# Minibinder variants against a bacterial DNA methyltransferase

The target was a bacterial DNA methyltransferase: MKIDIYNTENKYDIIYADPPWAYLWGKGETGGNFCPEKHYKTMEISEICALGDTIKKIRTKNCALFIWTTMPCLKDVFSVIEAWGFKYKTCAFTWIKTRKDGQPLAGMGSYTKANAELCLLAMRGHIKSVDKTVPQVLMHPRLGHSVKPDEIMRRIEKLFGDNTKRIELFARQQVDGWDCWGNEI

Starting binder: SMKKRVEEVMKEMKAMFKDFMKKLGEPQDQFVKFVDLLKKNGMIISRDAMDALQDLFEYIEENKKEQGTKKVKEEAEKKLKKFLKELAKVNQ

This is the structural model for those sequences.
Amino acid sequence: MKIDIYNTENKYDIIYADPPWAYLWGKGETGGNFCPEKHYKTMEISEICALGDTIKKIRTKNCALFIWTTMPCLKDVFSVIEAWGFKYKTCAFTWIKTRKDGQPLAGMGSYTKANAELCLLAMRGHIKSVDKTVPQVLMHPRLGHSVKPDEIMRRIEKLFGDNTKRIELFARQQVDGWDCWGNEI
Amino acid sequence: SMKKRVEEVMKEMKAMFKDFMKKLGEPQDQFVKFVDLLKKNGMIISRDAMDALQDLFEYIEENKKEQGTKKVKEEAEKKLKKFLKELAKVNQ
């Protein structure tokens, strides 16, 4: 169900987020008139952190946050976790991007050939897992449009149980069993 | 104007890409040149733009033996256009 997180009484046990990071910010040395704060589909780190007041209103006392990051943004995601009022626990999922033959994709990068993304787990209070068999690594092809594999959402459900209340932030699609919020819904 | 700057950068990227394909260049080297050009010109690369850029060079890498063929050049051109559309969307 689509939710306005600024005007809801709903409380969530699971918050799953894929923030609209930018790989490059437009404050280059030749910059001039460029202002990244006005560009559609990206947010400054401070803007993402500022959602913390709203996030604290929609989470339950015992809430798990699953938050995606790319490797260039890894340093910044910890500031977001802190601003949203969660304590980092671990990297819950690692998505290894694959070719159609199932082998790791030779992605592109400035140094190594980038082919992985991380989904970190942070918590407020203590939410108890109900399944001990959920694996960290997902081998999965890219889906285009920056879409993350639905399998991760199924793994979260398995890990913490079907009776948890769950929301996806910055959602690009509606997924059964999850409320959603995002500018692209 | 920012619109003119974006158009100039996109024109330069098209020229660089044409030369890269003609010379059967290494995809990762050209990827780095594109990123460096965008950084130098103060451009944002959104997730969607990066996804399109990755898709372009991954396609060329996977089809490297046929990089000079009409089929691969035409498909690569389509993917370049998709990337340039995403780039313009976030920087204009």

All structures and binding outcomes here came from a predictive model, and none was measured.

## L38I

L38I, in binder helix 2, left predicted binding about unchanged and was not kept. Neither leucine nor its isomer made lasting contact with the target, which may explain the tolerance.

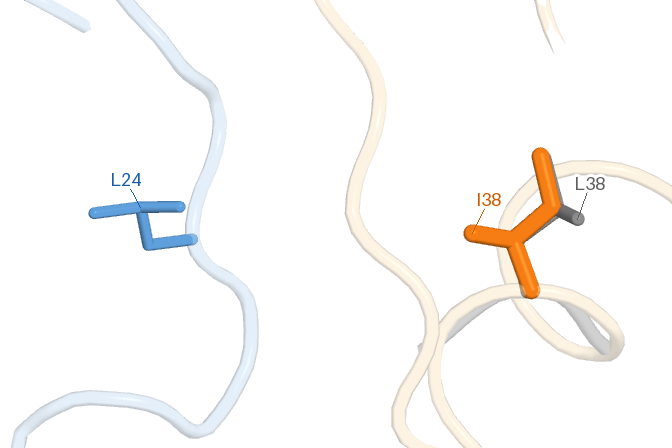
L38I near target L24, with the old side chain in gray, the new one in orange and the target in blue. Only one of the repeated predictions is pictured each time, with dashes for its possible hydrogen bonds; the text goes by what most predictions agree on, which may be fewer bonds.

## E62I and K89H

This pair, in binder helices 3 and 4 respectively, ranked worse and was dropped. E62 had grazed target R99 and L105, whereas isoleucine found no regular partner. H89 gained contact with target K41. Removing a negative charge near R99 may have hurt, but neither mutation was tested alone.

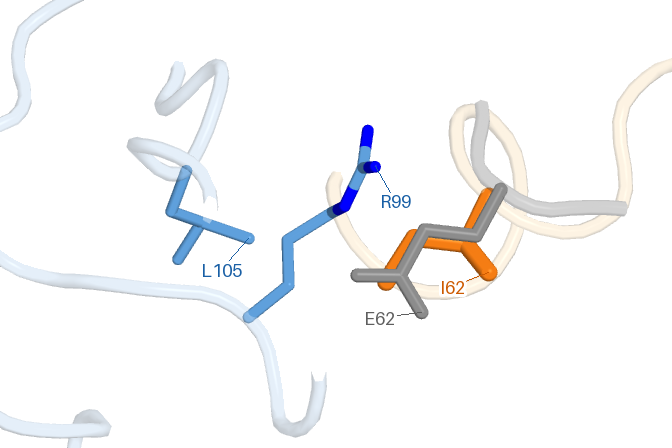
E62I beside target R99 and L105.

## V90L

V90L in binder helix 4 ranked level with the starting sequence, which remained the working design. The larger side chain exchanged a glancing contact with target Y40 for an equally faint one with target A22.

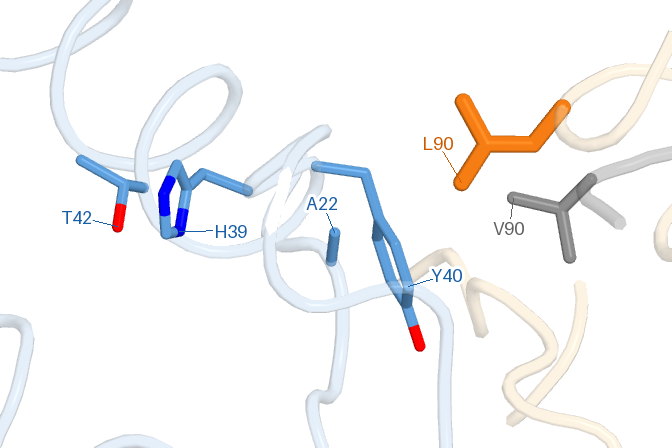
V90L with target A22, H39, Y40 and T42.

## D48N and N91W

Combining D48N in binder helix 3 with N91W in helix 4 made little difference in silico, and neither was retained. N48 preserved the hydrogen bond to target S146. Being neutral, it lost both the salt bridge to target R172 and the like-charge pairing with target E184, effects that may have offset each other. W91 reached target C35, where asparagine had lacked a stable contact.

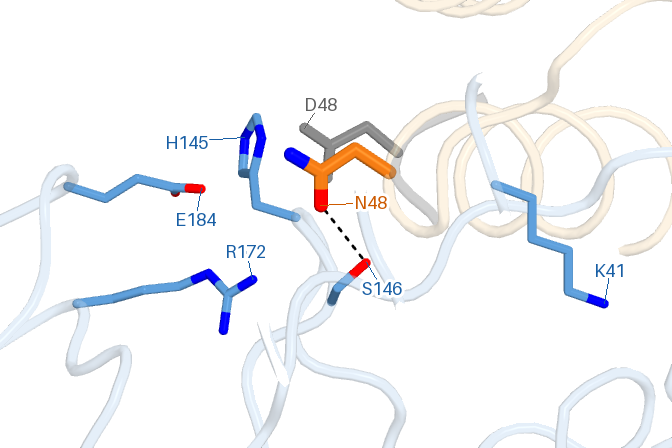
D48N among target K41, H145, S146, R172 and E184.

## F31V and R47E

With F31V in helix 2 and R47E in helix 3, the binder ranked about the same, so the working design stood. F31 had rested on target M108 and G109, while valine touched target W25 and M108. R47 had formed a salt bridge with target D18 and hydrogen bonds to the backbone of D18 and P19. Glutamate instead paired with target R172 and lay against Y40 and H145. The binder adopted a different pose, so the tie did not show that the original site accepted a reversed charge.

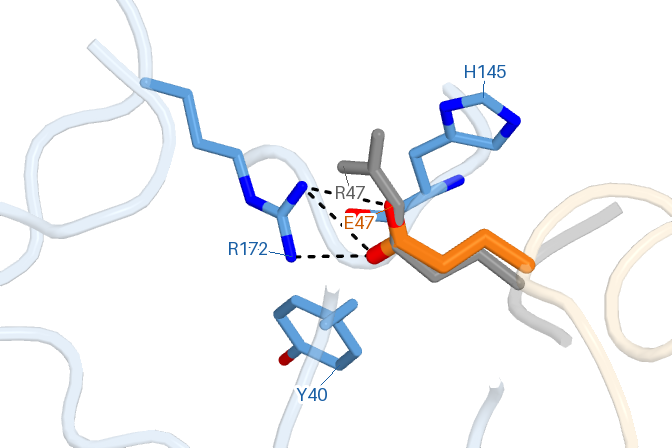
R47E with target Y40, H145 and R172, the old binder overlaid on the new pose.

## D55E

D55E in binder helix 3 produced a predicted gain and entered the working design. Both acids packed against target R142, and binder I44 picked up a contact with target L24. Glutamate's extra methylene may have fitted the charge more comfortably beside the arginine, although no new salt bridge appeared.

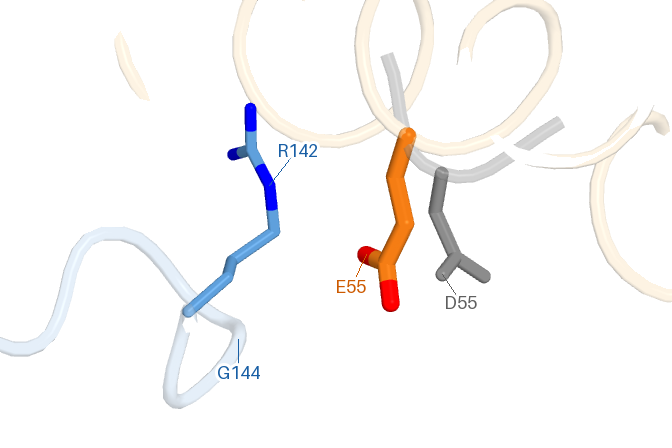
D55E next to target R142 and G144.

## G42V and Q54E

G42V in the binder loop and Q54E in helix 3 together brought no clear predicted change and were set aside. The pose shifted, and position 42 brushed target G26, K27 and G28 instead of G31 and F34. Position 54 traded its hydrogen bond to the target M108 backbone for salt bridges with target K97 and R142. Binder Q28 also changed backbone partners, so the new ion pairs came within a wider exchange of contacts that apparently evened out.

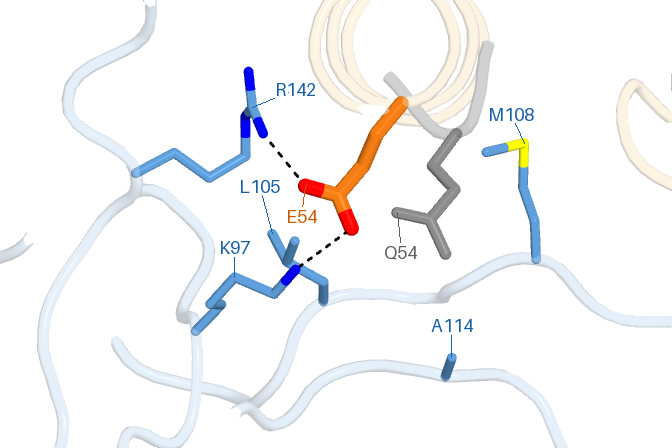
Q54E with target K97, L105, M108, A114 and R142.

## M50R and E58L

These two mutations in binder helix 3 underperformed in silico and were discarded. M50 had lain against target Y23 and W25. Arginine held only Y23 and brought a positive charge close to target K97. L58 still touched target L105 and G107 but could not replace glutamate's salt bridge to R142. The bridge from binder E61 to target K113 also disappeared. Either mutation could have spoiled the charge matching.

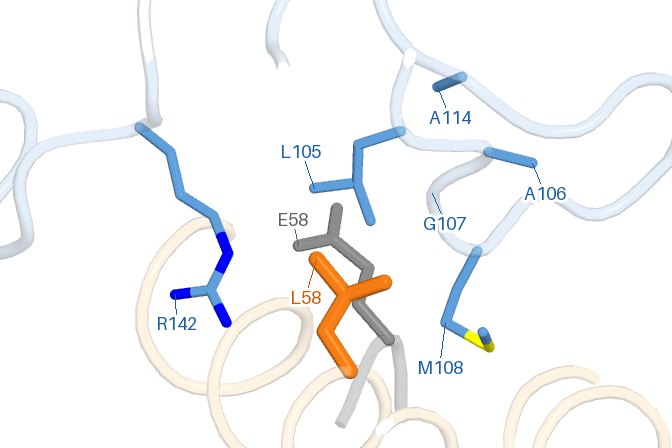
E58L alongside target L105, A106, G107, M108, A114 and R142.

## Q28Y

By the model, the variant with Q28Y in helix 2 was about as likely to bind as the working design, and it was not adopted. Like glutamine, tyrosine contacted target M108 and K113 and hydrogen-bonded to the backbone of G109 and Y111. The ring seemed to fit without adding anything.

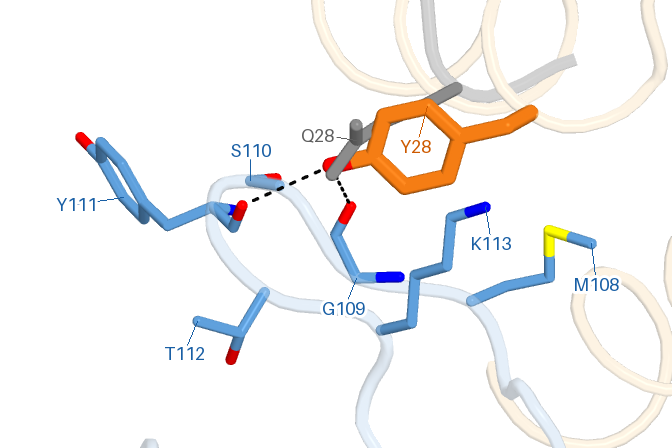
Q28Y against the target stretch from M108 to K113.

## V35Q and E55D

Pairing V35Q in binder helix 2 with the reversion E55D led to a predicted loss, and the working design kept V35 and E55. Valine had packed against target W25, but the polar glutamine only skimmed W25 and S110. The shorter D55 scarcely reached target R142. This agreed with the earlier preference for glutamate at 55, leaving the share due to V35Q uncertain.

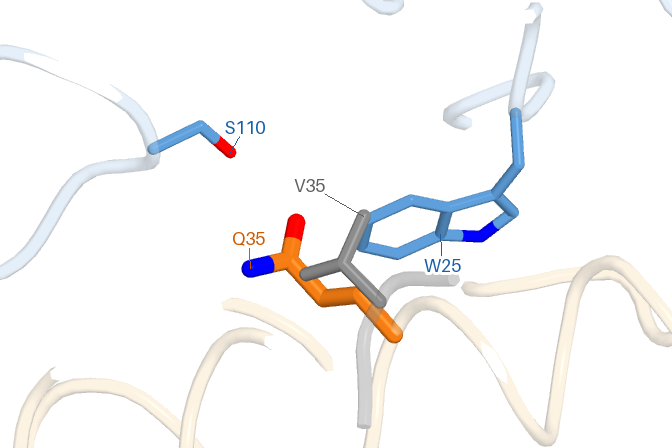
V35Q near target W25 and S110.

## K39H and R47F

The variant carrying K39H in helix 2 and R47F in helix 3 ranked far worse and was rejected. Histidine retained little of lysine's contact with target W25. F47 sat against target W21, Y23, T70 and S146, but gave up arginine's salt bridge to target D18 and its hydrogen bonds to the D18 and P19 backbone. A nonpolar ring probably suited this charged site poorly, though K39H may also have contributed.

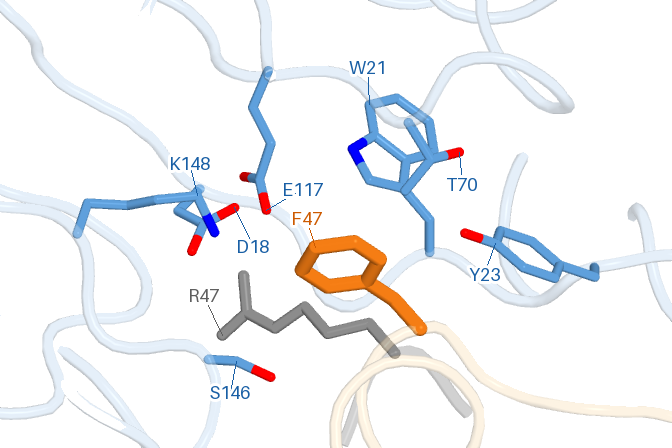
R47F among target D18, W21, Y23, T70, E117, S146 and K148.

## Q28N and R47K

Together, Q28N and R47K outperformed the working design in silico, and both were carried forward. In binder helix 2, N28 kept its contacts with target M108, G109 and K113 but lost the hydrogen bond to Y111. In helix 3, K47 maintained the salt bridge to target D18 and packed against W21 and T70, without arginine's bonds to the D18 and P19 backbone. Nearby, binder D51 exchanged hydrogen bonds to the target backbone for one to the target S146 side chain. The smaller residues may have let the interface settle while preserving its polarity, but their effects were not separated.

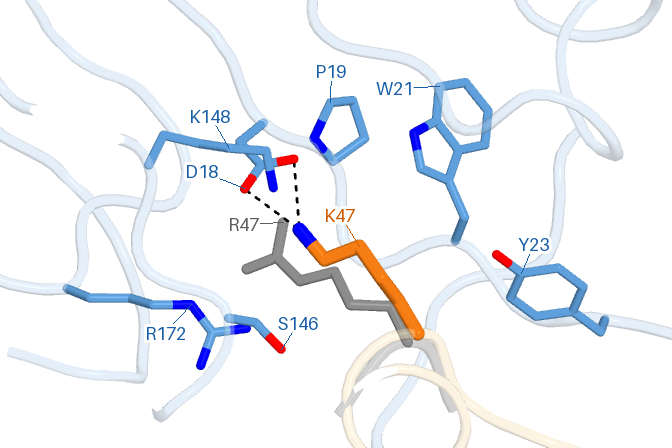
R47K with target D18, P19, W21, Y23, S146, K148 and R172.

## I45V and N91Y

I45V in the binder loop plus N91Y in helix 4 was predicted to improve binding, and this variant became the working design. V45 kept the backbone hydrogen bond to target Y23 and the contact with W25, while no longer packing against Y23. Y91 settled on target Y40, which asparagine had not engaged, and binder V90 gained a backbone hydrogen bond with target K41. Anchoring of the binder's C-terminal end was a plausible cause, although a role for valine could not be excluded.

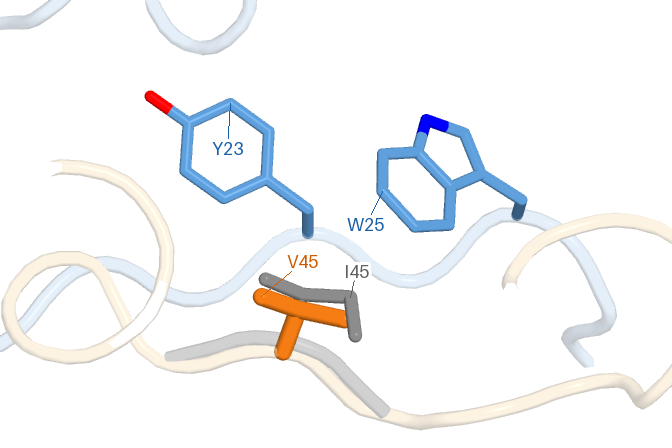
I45V beside target Y23 and W25.

## L38Y and E58A

A large predicted loss followed from L38Y in binder helix 2 with E58A in helix 3, and neither was kept. Tyrosine touched target W25, as leucine by then did. Alanine hardly reached target L105 and R142 and could not form glutamate's salt bridge. Binder D51 and Q54 also lost their polar links to R142, suggesting that the network around this arginine had come apart. The bulkier Y38 could have played a part as well.

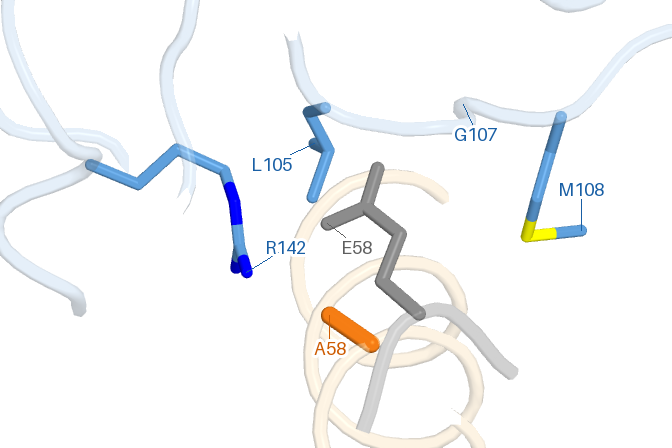
E58A with target L105, G107, M108 and R142.

## K39Y

K39Y in binder helix 2 was predicted to impair binding severely, so the working design stayed unchanged. Lysine had leaned on target W25. Tyrosine added contacts with target G26 and S110 and a backbone hydrogen bond with K27. However, the pose shifted: binder R5, V9 and M13 met the target around F34 and P36, while binder N28 lost its hold on target M108, G109 and K113. The new contacts apparently failed to compensate for that displacement.

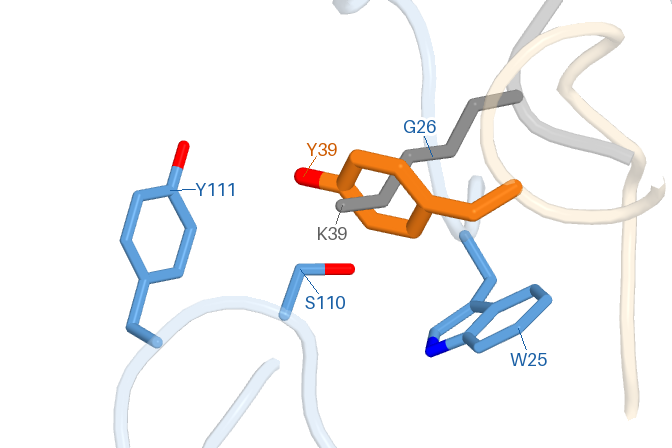
K39Y with target W25, G26, S110 and Y111, the old binder superimposed on the new pose.

## The design with Q28N, I45V, R47K, D55E and N91Y

The best design overall carried these five mutations, ranked far better than the start and had a confidently predicted interface.

Final sequence: SMKKRVEEVMKEMKAMFKDFMKKLGEPNDQFVKFVDLLKKNGMIVSKDAMDALQELFEYIEENKKEQGTKKVKEEAEKKLKKFLKELAKVYQ

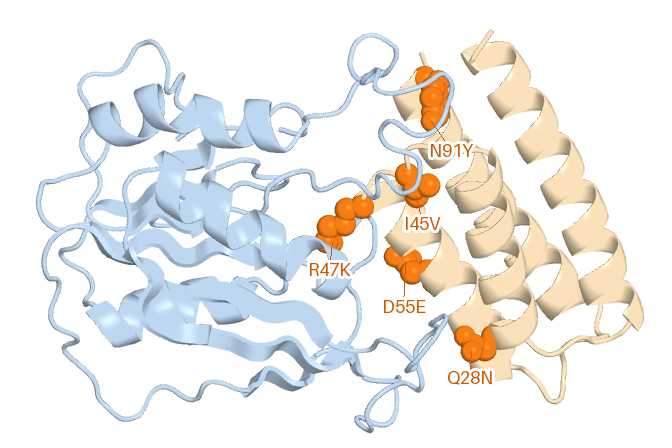
The final complex, with the target in pale blue, the binder in pale orange and side chains that differ from the start as orange spheres.

The predictions favored acidic and polar residues on binder helix 3 around target R142: D51, Q54, E55 and E58. Glutamate over aspartate at 55 was the only gain traced to a single mutation. At binder position 47, the retained pose favored a positive side chain, with lysine pairing with target E117 in the final model. Binder D48 linked target S146 and R172, though asparagine appeared tolerable.

Elsewhere, the favored design offered mostly nonpolar surfaces. Binder V35, L38, V45, M50 and the long side chain of K39 gathered around target W25, while binder F31 and F57 covered target M108. Binder I44, V90 and Y91 met target Y40. Hydrogen bonds to the target backbone from binder positions 28, 45 and 90 accompanied this packing.

The model disfavored tyrosine at binder position 39. Paired mutations also argued, less directly, against removing the acid at 58 or 62, or placing phenylalanine at 47, arginine at 50 or glutamine at 35. Overall, the predictions favored modest changes that preserved the pose and its charge pairing.